# Substitutions in a nanobody against a YokE-like PH domain-containing protein

The target was a YokE-like PH domain-containing protein from Archaea.

Target sequence: MVEKEIMLACVPKAWYKLDEWFLFFTNKRAIAVKFMAWKSAMGGVVGLVGMHSDEQERKRIMTIQDPNYLLPKKGTFTIDYDGANEIFFKKALMGAKIIFTCSDGNKFTFAIDDKNYFNQAMAAVGPVLGSKLVTKK

Starting nanobody, numbered sequentially along the chain: QVQLQESGGGLVQAGGSLRLSCAASGTISDIYAMGWYRQAPGKQREWVAGIYTGDLTAYADFVKGRFTISRDNAKNTVFLQMNSLKPEDTAVYYCNRGPPWLLGSGEPWGKGTQVTVSS

Backbone model:
């Protein structure tokens, strides 16, 4: 039986390679969305001056509940949990990181500005990730 | 229209149990996710638990297995079963229908239901 994909969390202002990303977590994968690429893709729709501010668009992105709406778009990529060996939710007093170590040798490190979203995401994906979720090393 | 109404709070001694209810005016099986939040006097409102489509659940770390969120689609009601209650659980409890990662933003709050846990 194919399990329906469900959005569980979104972490805004996740920084990767000097760009601002939104990290969505479903019950099957993480979906990383680059904000500048998202805005560029939406430019034709919101090309009228003053229809959306960046902050309004950031809020709108966070309301997306259907993972298929995020894909396939320029500036997005996915990290299937089956292809990840470890997802490290790393806390520090002055920040947080989410670090994906993938079985194909790729590693993705996101610096997280807001611990409240980080904490909700960690709680929401923990049951799905099981032992792949690491909080201490 | 008023969407959600909390009930089931009260005064209990530490170690006791309460079951909170969140009655909805519409069909809850169509709601993507619902969550429980709480606010103690002088503190910020904090997320407690969420239930998603497919009955996946998530809980804040401080819950430590003591609370269980559930829903009854026939009654259009979401519940929070709270066991092993502690004085620090004293707060007004709210339900909210926004996705849990929005942390309650963008949705109006009800009056809540008071939970008071005495030592």
């Amino acid at each position: 039986m194919v399990e329906k994909e469900i959005m569980l969390a979104c972490v805004p202002k996740a920084w990767y390679k000097l760009d601002e990303w939104f990290l969505f977590f479903t019950n099957k994968r993480a979906i990383a969305v680059k904000f500048m690429a998202w805005k560029s893709a939406m430019g034709g729709v919101v090309g009228l001056v003053g229809m959306h501010s960046d902050e309004q668009e950031r809020k709108r992105i966070m309301t997306i509940q259907d993972p298929n709406y995020l894909l396939p778009k320029k500036g997005t990529f996915t990290i299937d949990y089956d292809g990840a060996n470890e997802i490290f939710f790393k806390k520090a007093l002055m920040g947080a990181k989410i670090i994906f170590t993938c079985s194909d040798g790729n590693k993705f490190t996101f610096a997280i500005d807001d611990k409240n979203y980080f904490n909700q995401a960690m709680a929401a994906v923990g049951p799905v990730l099981g032992s792949k979720l690491v909080t201490k090393k | 229209q008023v969407q959600l109404q909390e009930s089931g709070g009260g005064l209990v001694q530490a170690g006791g149990s309460l079951r909170l209810s969140c009655a909805a005016s519409g069909t809850i099986s169509d709601i993507y996710a619902m969550g429980w939040y709480r606010q103690a006097p002088g503190k910020q409102r904090e997320w407690v638990a969420g239930i998603y489509t497919g009955d996946l659940t998530a809980y804040a770390d401080f819950v430590k297995g003591r609370f269980t969120i559930s829903r009854d689609n026939a009654k259009n009601t979401v519940f929070l079963q709270m066991n092993s209650l502690k004085p620090e659980d004293t707060a007004v409890y709210y339900c909210n229908r926004g996705p849990p990662w929005l942390l309650g933003s963008g949705e109006p709050w009800g009056k809540g239901t008071q939970v008071t846990v005495s030592s």

All structures and binding effects were computed rather than measured, and they may be mistaken.

## Design 1: L102V

L102V, in CDR3, was inferior by the score to the starting design, the first incumbent. Leu102 had rested against Met62 and Thr63 in a target helix. Valine, shorter by one carbon, may have reached them less well, although the variant could not be placed reliably.

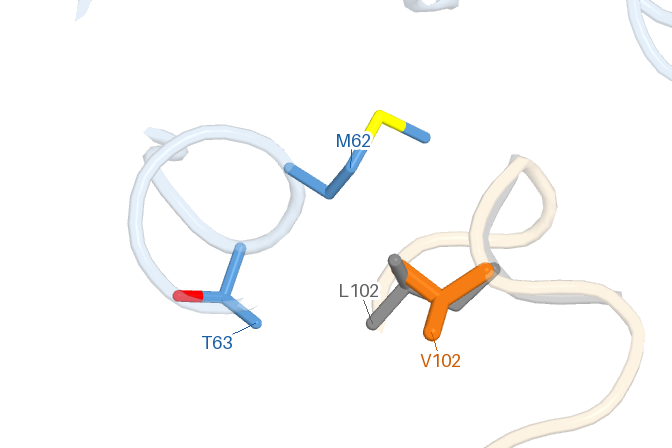
L102V beside target Met62 and Thr63, with the old side chain in gray, the new in orange and target residues in blue. Throughout, dashed lines are the polar contacts of just the one model drawn; the text goes by what most predictions agree on, which may be fewer bonds.

## Design 2: Y52F and Y59N

Predicted binding was much weaker with the CDR2 substitutions Y52F and Y59N. Tyr52 had contacted target Ile6 and Leu8 and hydrogen-bonded to Gln120 and the Leu8 backbone, whereas Tyr59 only grazed target Ala123. Phenylalanine lacks the hydrogen-bonding hydroxyl, but the pose was uncertain and neither substitution was tested alone.

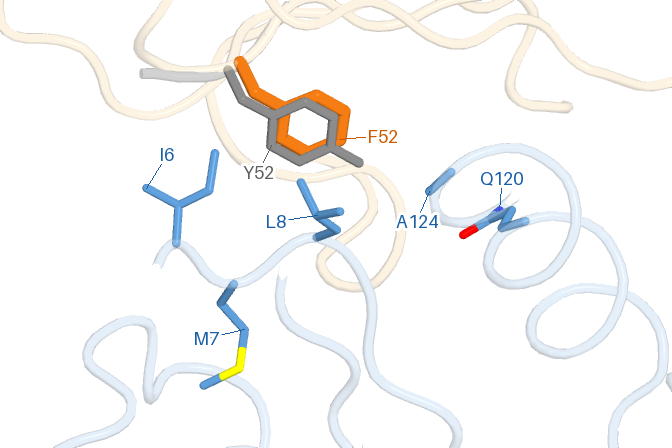
Y52F near target Ile6, Leu8 and Gln120.

## Design 3: P99A

P99A was predicted to be highly damaging. Pro99, in CDR3, had lain against Gln65 in a target loop, and no dependable pose emerged with alanine. Proline restricts the backbone, so its removal may have loosened CDR3 as well as reducing that contact.

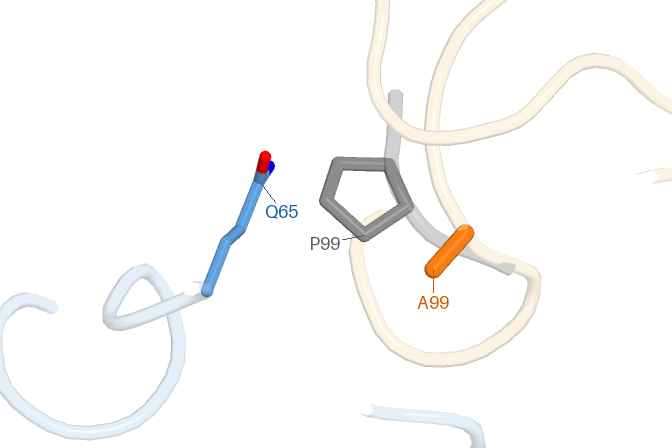
P99A beside target Gln65.

## Design 4: W101F

W101F proved far inferior by the score. Trp101, in CDR3, had covered target Met7, Leu8, Ala9 and Cys10 and hydrogen-bonded to the Met62 backbone. Phenylalanine is smaller and lacks the indole NH donor, which plausibly explained why no convincing complex was obtained.

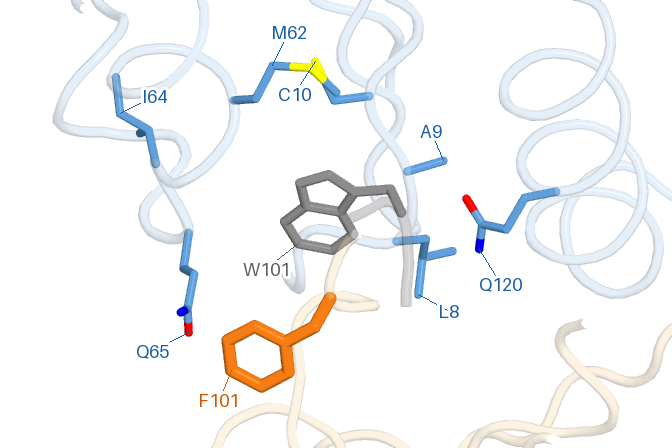
W101F laid onto the earlier design's pose, near target Leu8, Ala9, Cys10 and Met62.

## Design 5: Y59G and L102R

Together, Y59G and L102R greatly weakened predicted binding. Glycine removed a ring with only marginal contact to target Ala123, while arginine replaced the nonpolar partner of target Met62 and Thr63 with a charged one. The binding mode was unresolved, and either substitution could have been responsible.

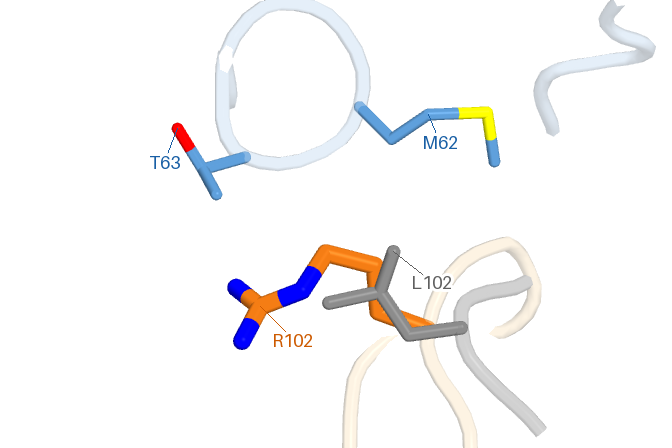
L102R beside target Met62 and Thr63.

## Design 6: G54R

G54R was predicted to be tolerated, scoring about level with the incumbent, which was retained. Gly54, in CDR2, had made no consistent contact. Arginine formed a salt bridge with target Glu3, but the binder's Tyr52 lost contact with target Ile6, and the two effects may have cancelled.

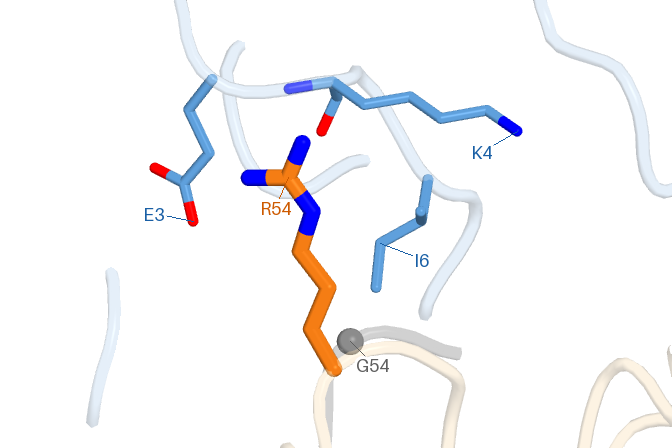
G54R near target Glu3, Lys4 and Ile6.

## Design 7: G54S and P99R

The combination of G54S and P99R was far inferior by the score. Gly54 had offered no steady contact to lose, whereas Pro99 had met target Gln65. Losing proline was the likelier cause, given the P99A result, but serine was not tested alone and the pose was unreliable.

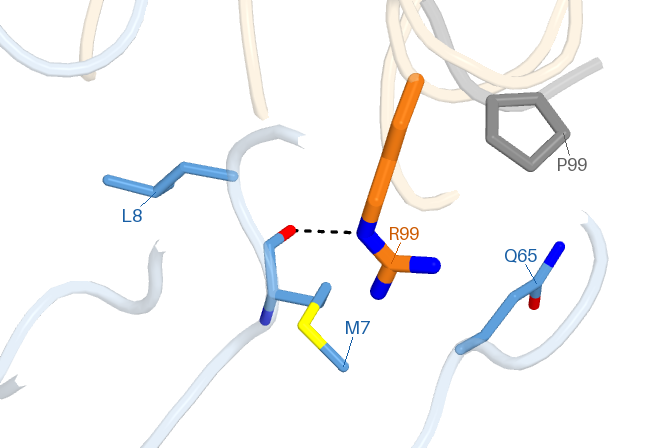
P99R near target Met7, Leu8 and Gln65.

## Design 8: L56P and P99V

Much weaker binding was predicted for L56P with P99V. Leu56, in CDR2, had only brushed target Ile6, Leu8 and Asn27. Introducing one proline and removing another, the partner of target Gln65, may have disturbed both binder loops; no trustworthy pose was available to show this.

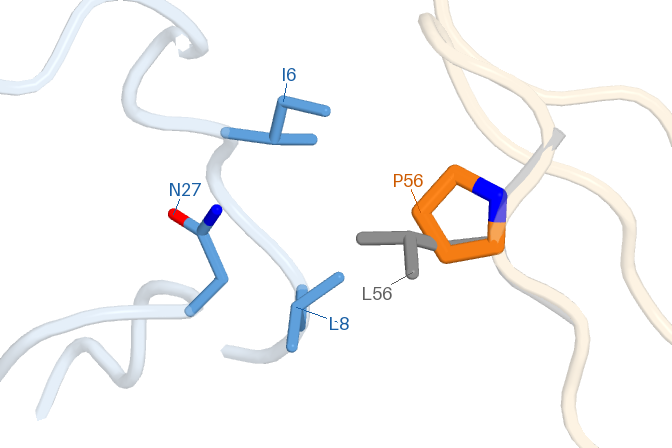
L56P laid onto the earlier design's pose, near target Ile6, Leu8 and Asn27.

## Design 9: L102F

L102F was predicted to be severely damaging. Phenylalanine remained hydrophobic, yet no well-defined complex replaced the one in which leucine met target Met62 and Thr63. Since valine had also fared poorly, this site appeared to depend on side-chain size and shape.

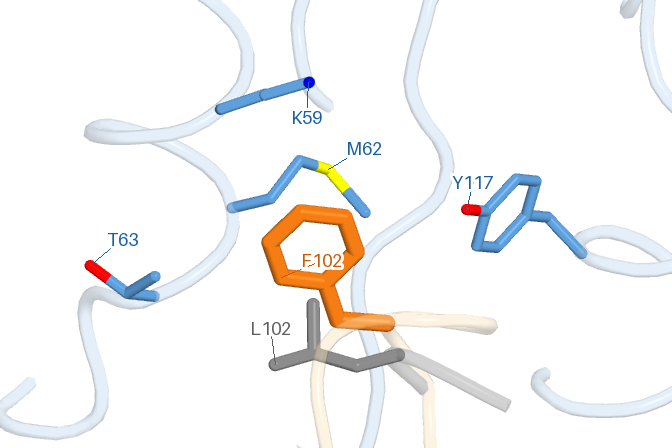
L102F near target Lys59, Met62, Thr63 and Tyr117.

## Design 10: Y52L and P99S

Predicted binding fell steeply with Y52L and P99S. Leucine removed the ring and hydroxyl of a residue that had engaged target Ile6, Leu8 and Gln120, and serine replaced the proline beside target Gln65. The pose was indeterminate, and the two effects could not be separated.

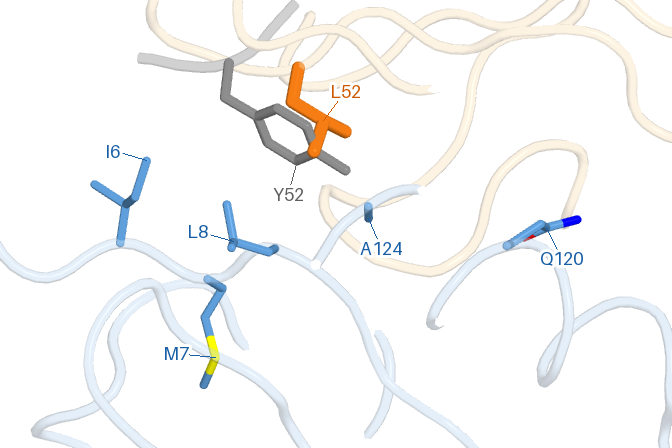
Y52L near target Ile6, Leu8 and Gln120.

## Design 11: L56Y and L103M

L56Y with L103M was superior by the score and became the incumbent. Where Leu56 had made glancing contacts, Tyr56 nestled against target Ile6, Leu8, Pro127 and Val128 and hydrogen-bonded to the Ala124 backbone. In CDR3, Met103 held none of leucine's contacts with target Asn116, Tyr117 and Gln120 steadily. The contacts suggested that tyrosine supplied the gain by bridging nonpolar surfaces, although neither substitution was isolated.

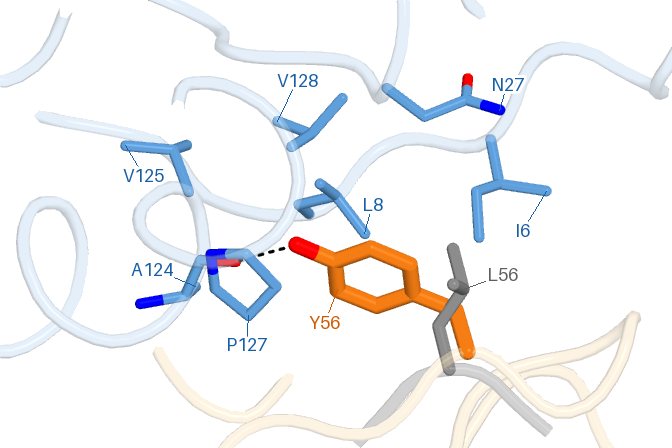
L56Y among target Ile6, Leu8, Ala124, Pro127 and Val128.

## Design 12: Y56K

Against the new incumbent, Y56K was predicted to be very damaging. A flexible, charged lysine presumably could not substitute for the ring among target Ile6, Leu8, Pro127 and Val128. Its own contacts could not be established.

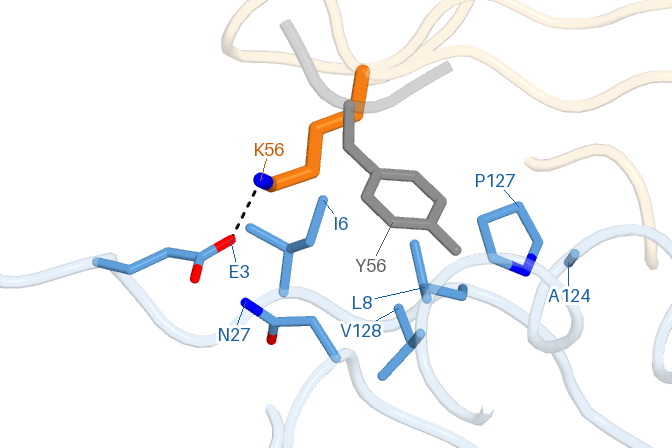
Y56K near target Ile6, Leu8, Pro127 and Val128.

## Design 13: Y56K and W101I

Pairing Y56K with W101I also gave far weaker predicted binding, and no credible pose. Beyond the loss of Tyr56, isoleucine lacked tryptophan's broad face for target Met7 through Cys10 and its donor for the Met62 backbone. Y56K had been harmful alone, so the added cost of W101I was unknown.

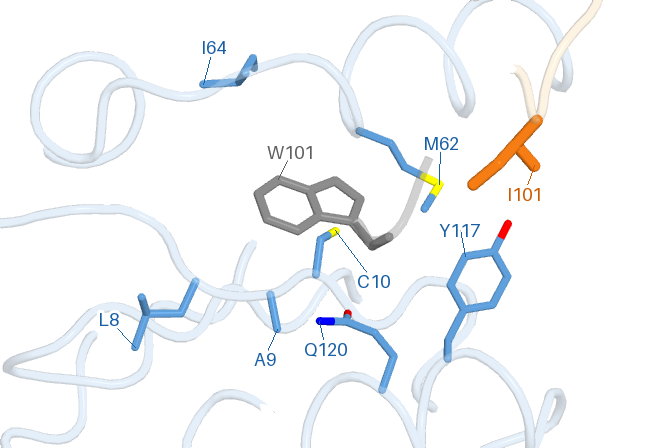
W101I laid onto the earlier design's pose, near target Leu8, Ala9, Cys10 and Met62.

## Design 14: Y52G and Y56L

The design carrying Y52G and Y56L was markedly inferior by the score, with an unsettled pose. Both tyrosines had contacted target Ile6 and Leu8, and they had hydrogen-bonded to the backbone of Leu8 and Ala124, respectively. Leu56 had supported a complex in the starting design, which cast suspicion on Y52G without isolating it.

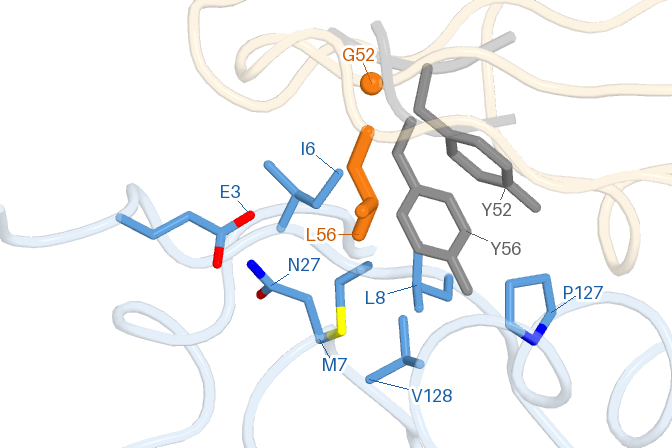
Y56L and Y52G near target Ile6, Leu8, Pro127 and Val128.

## Design 15: Y56A

Y56A sharply reduced predicted binding. Alanine gave up the tyrosine's contacts, only skimmed target Ala123, and the pose shifted. The binder's Tyr32 (CDR1) left target Met7 and Gln65, its framework Trp47 exchanged target Ala123 for Asn116, and its Tyr52 gained target Ala123 and Ala124. Tyr56 therefore seemed to help fix this nanobody's orientation.

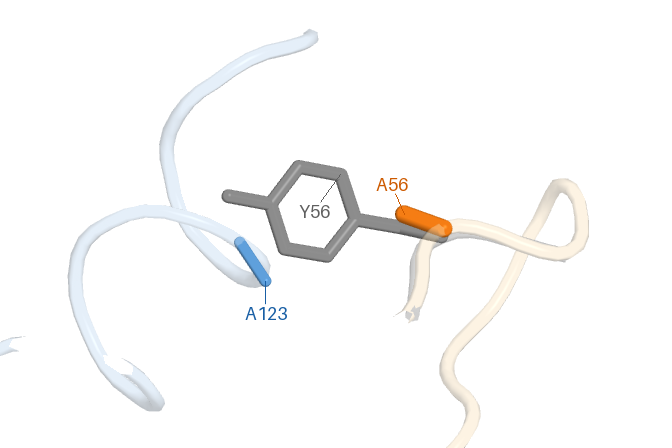
Y56A near target Ala123, with the old binder laid onto the new pose.

## Design 16: G54Q

G54Q was predicted to be advantageous and joined L56Y and L103M in the incumbent. Unlike glycine, Gln54 lay against target Val2 and Lys4 and hydrogen-bonded to the backbone of Glu3 and Lys4. Its neutral amide, which can both donate and accept hydrogen bonds, probably suited the exposed main chain of this N-terminal loop.

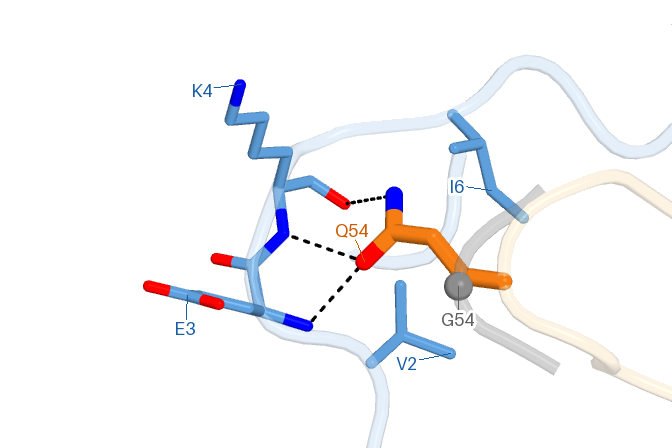
G54Q beside target Val2, Glu3, Lys4 and Ile6.

## Design 17: Y56K

In the Gln54 background, Y56K was again far inferior by the score. Lysine formed a salt bridge with target Glu3 and still touched Ile6, but lost Val2, Leu8, Pro127, Val128 and the Ala124 hydrogen bond. The binder's Gln54 also lost its packing against target Lys4. One ion pair apparently could not compensate for these losses.

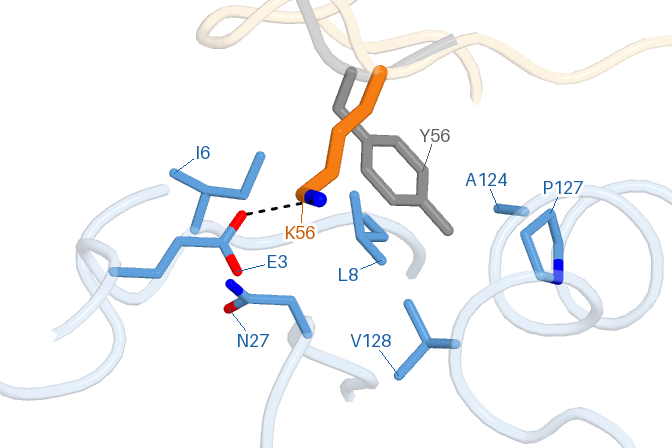
Y56K near target Glu3, Ile6, Leu8 and Ala124.

## Design 18: Q54K and Y56I

Q54K with Y56I was predicted to bind much more weakly than the incumbent. Lys54 contacted target Ile6 in place of Val2 and Lys4, forfeiting glutamine's backbone hydrogen bonds. Ile56 made only faint contact with target Ile6 and Leu8, and the binder's Met103 lost a contact that it had by then formed with target Gln120. Either substitution could have contributed.

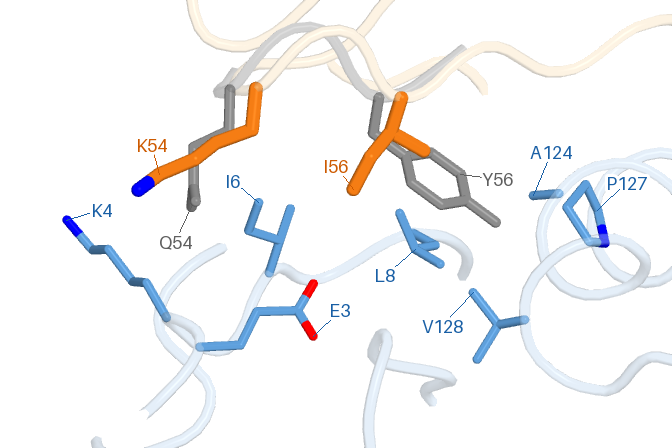
Y56I and Q54K near target Glu3, Lys4, Ile6, Leu8 and Ala124.

## Final design and the target's preferences

Design 16, carrying G54Q, L56Y and L103M, was the best overall. It was far superior to the start by the score, and its interface was predicted with confidence.

Final sequence: QVQLQESGGGLVQAGGSLRLSCAASGTISDIYAMGWYRQAPGKQREWVAGIYTQDYTAYADFVKGRFTISRDNAKNTVFLQMNSLKPEDTAVYYCNRGPPWLMGSGEPWGKGTQVTVSS

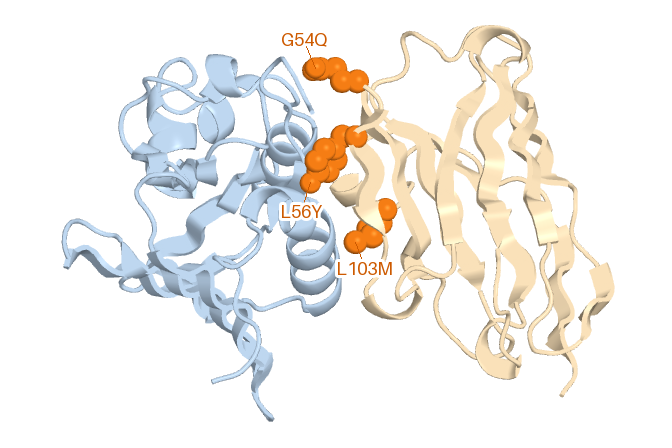
The whole final complex, with the target in pale blue, the binder in pale orange and side chains differing from the start as orange spheres.

In CDR2, the predictions favored side chains that combined close packing with hydrogen bonds to the target backbone. Tyr56 spanned target Val2, Ile6, Leu8, Pro127 and Val128 and bonded to Ala124, while the neutral amide of Gln54 engaged target Glu3 and Lys4. Tyr52 bonded to target Leu8 and Gln120, although it was only ever replaced alongside another residue.

In CDR3, they favored rigid Pro99 beside target Gln65, the large indole of Trp101 across target Met7 through Cys10, and medium-sized, aliphatic Leu102 against target Met62. Met103 ended beside target Asn116 and Gln120, with no demonstrated advantage over leucine. The binder's Tyr32, Trp47, Ala58 and Pro100 completed the interface but were never varied.

The predictions argued against replacing Pro99, shrinking Trp101, making Leu102 smaller or bulkier, and exchanging Tyr56 for a small or charged residue. Salt bridges to target Glu3 came with lost packing and brought no predicted gain.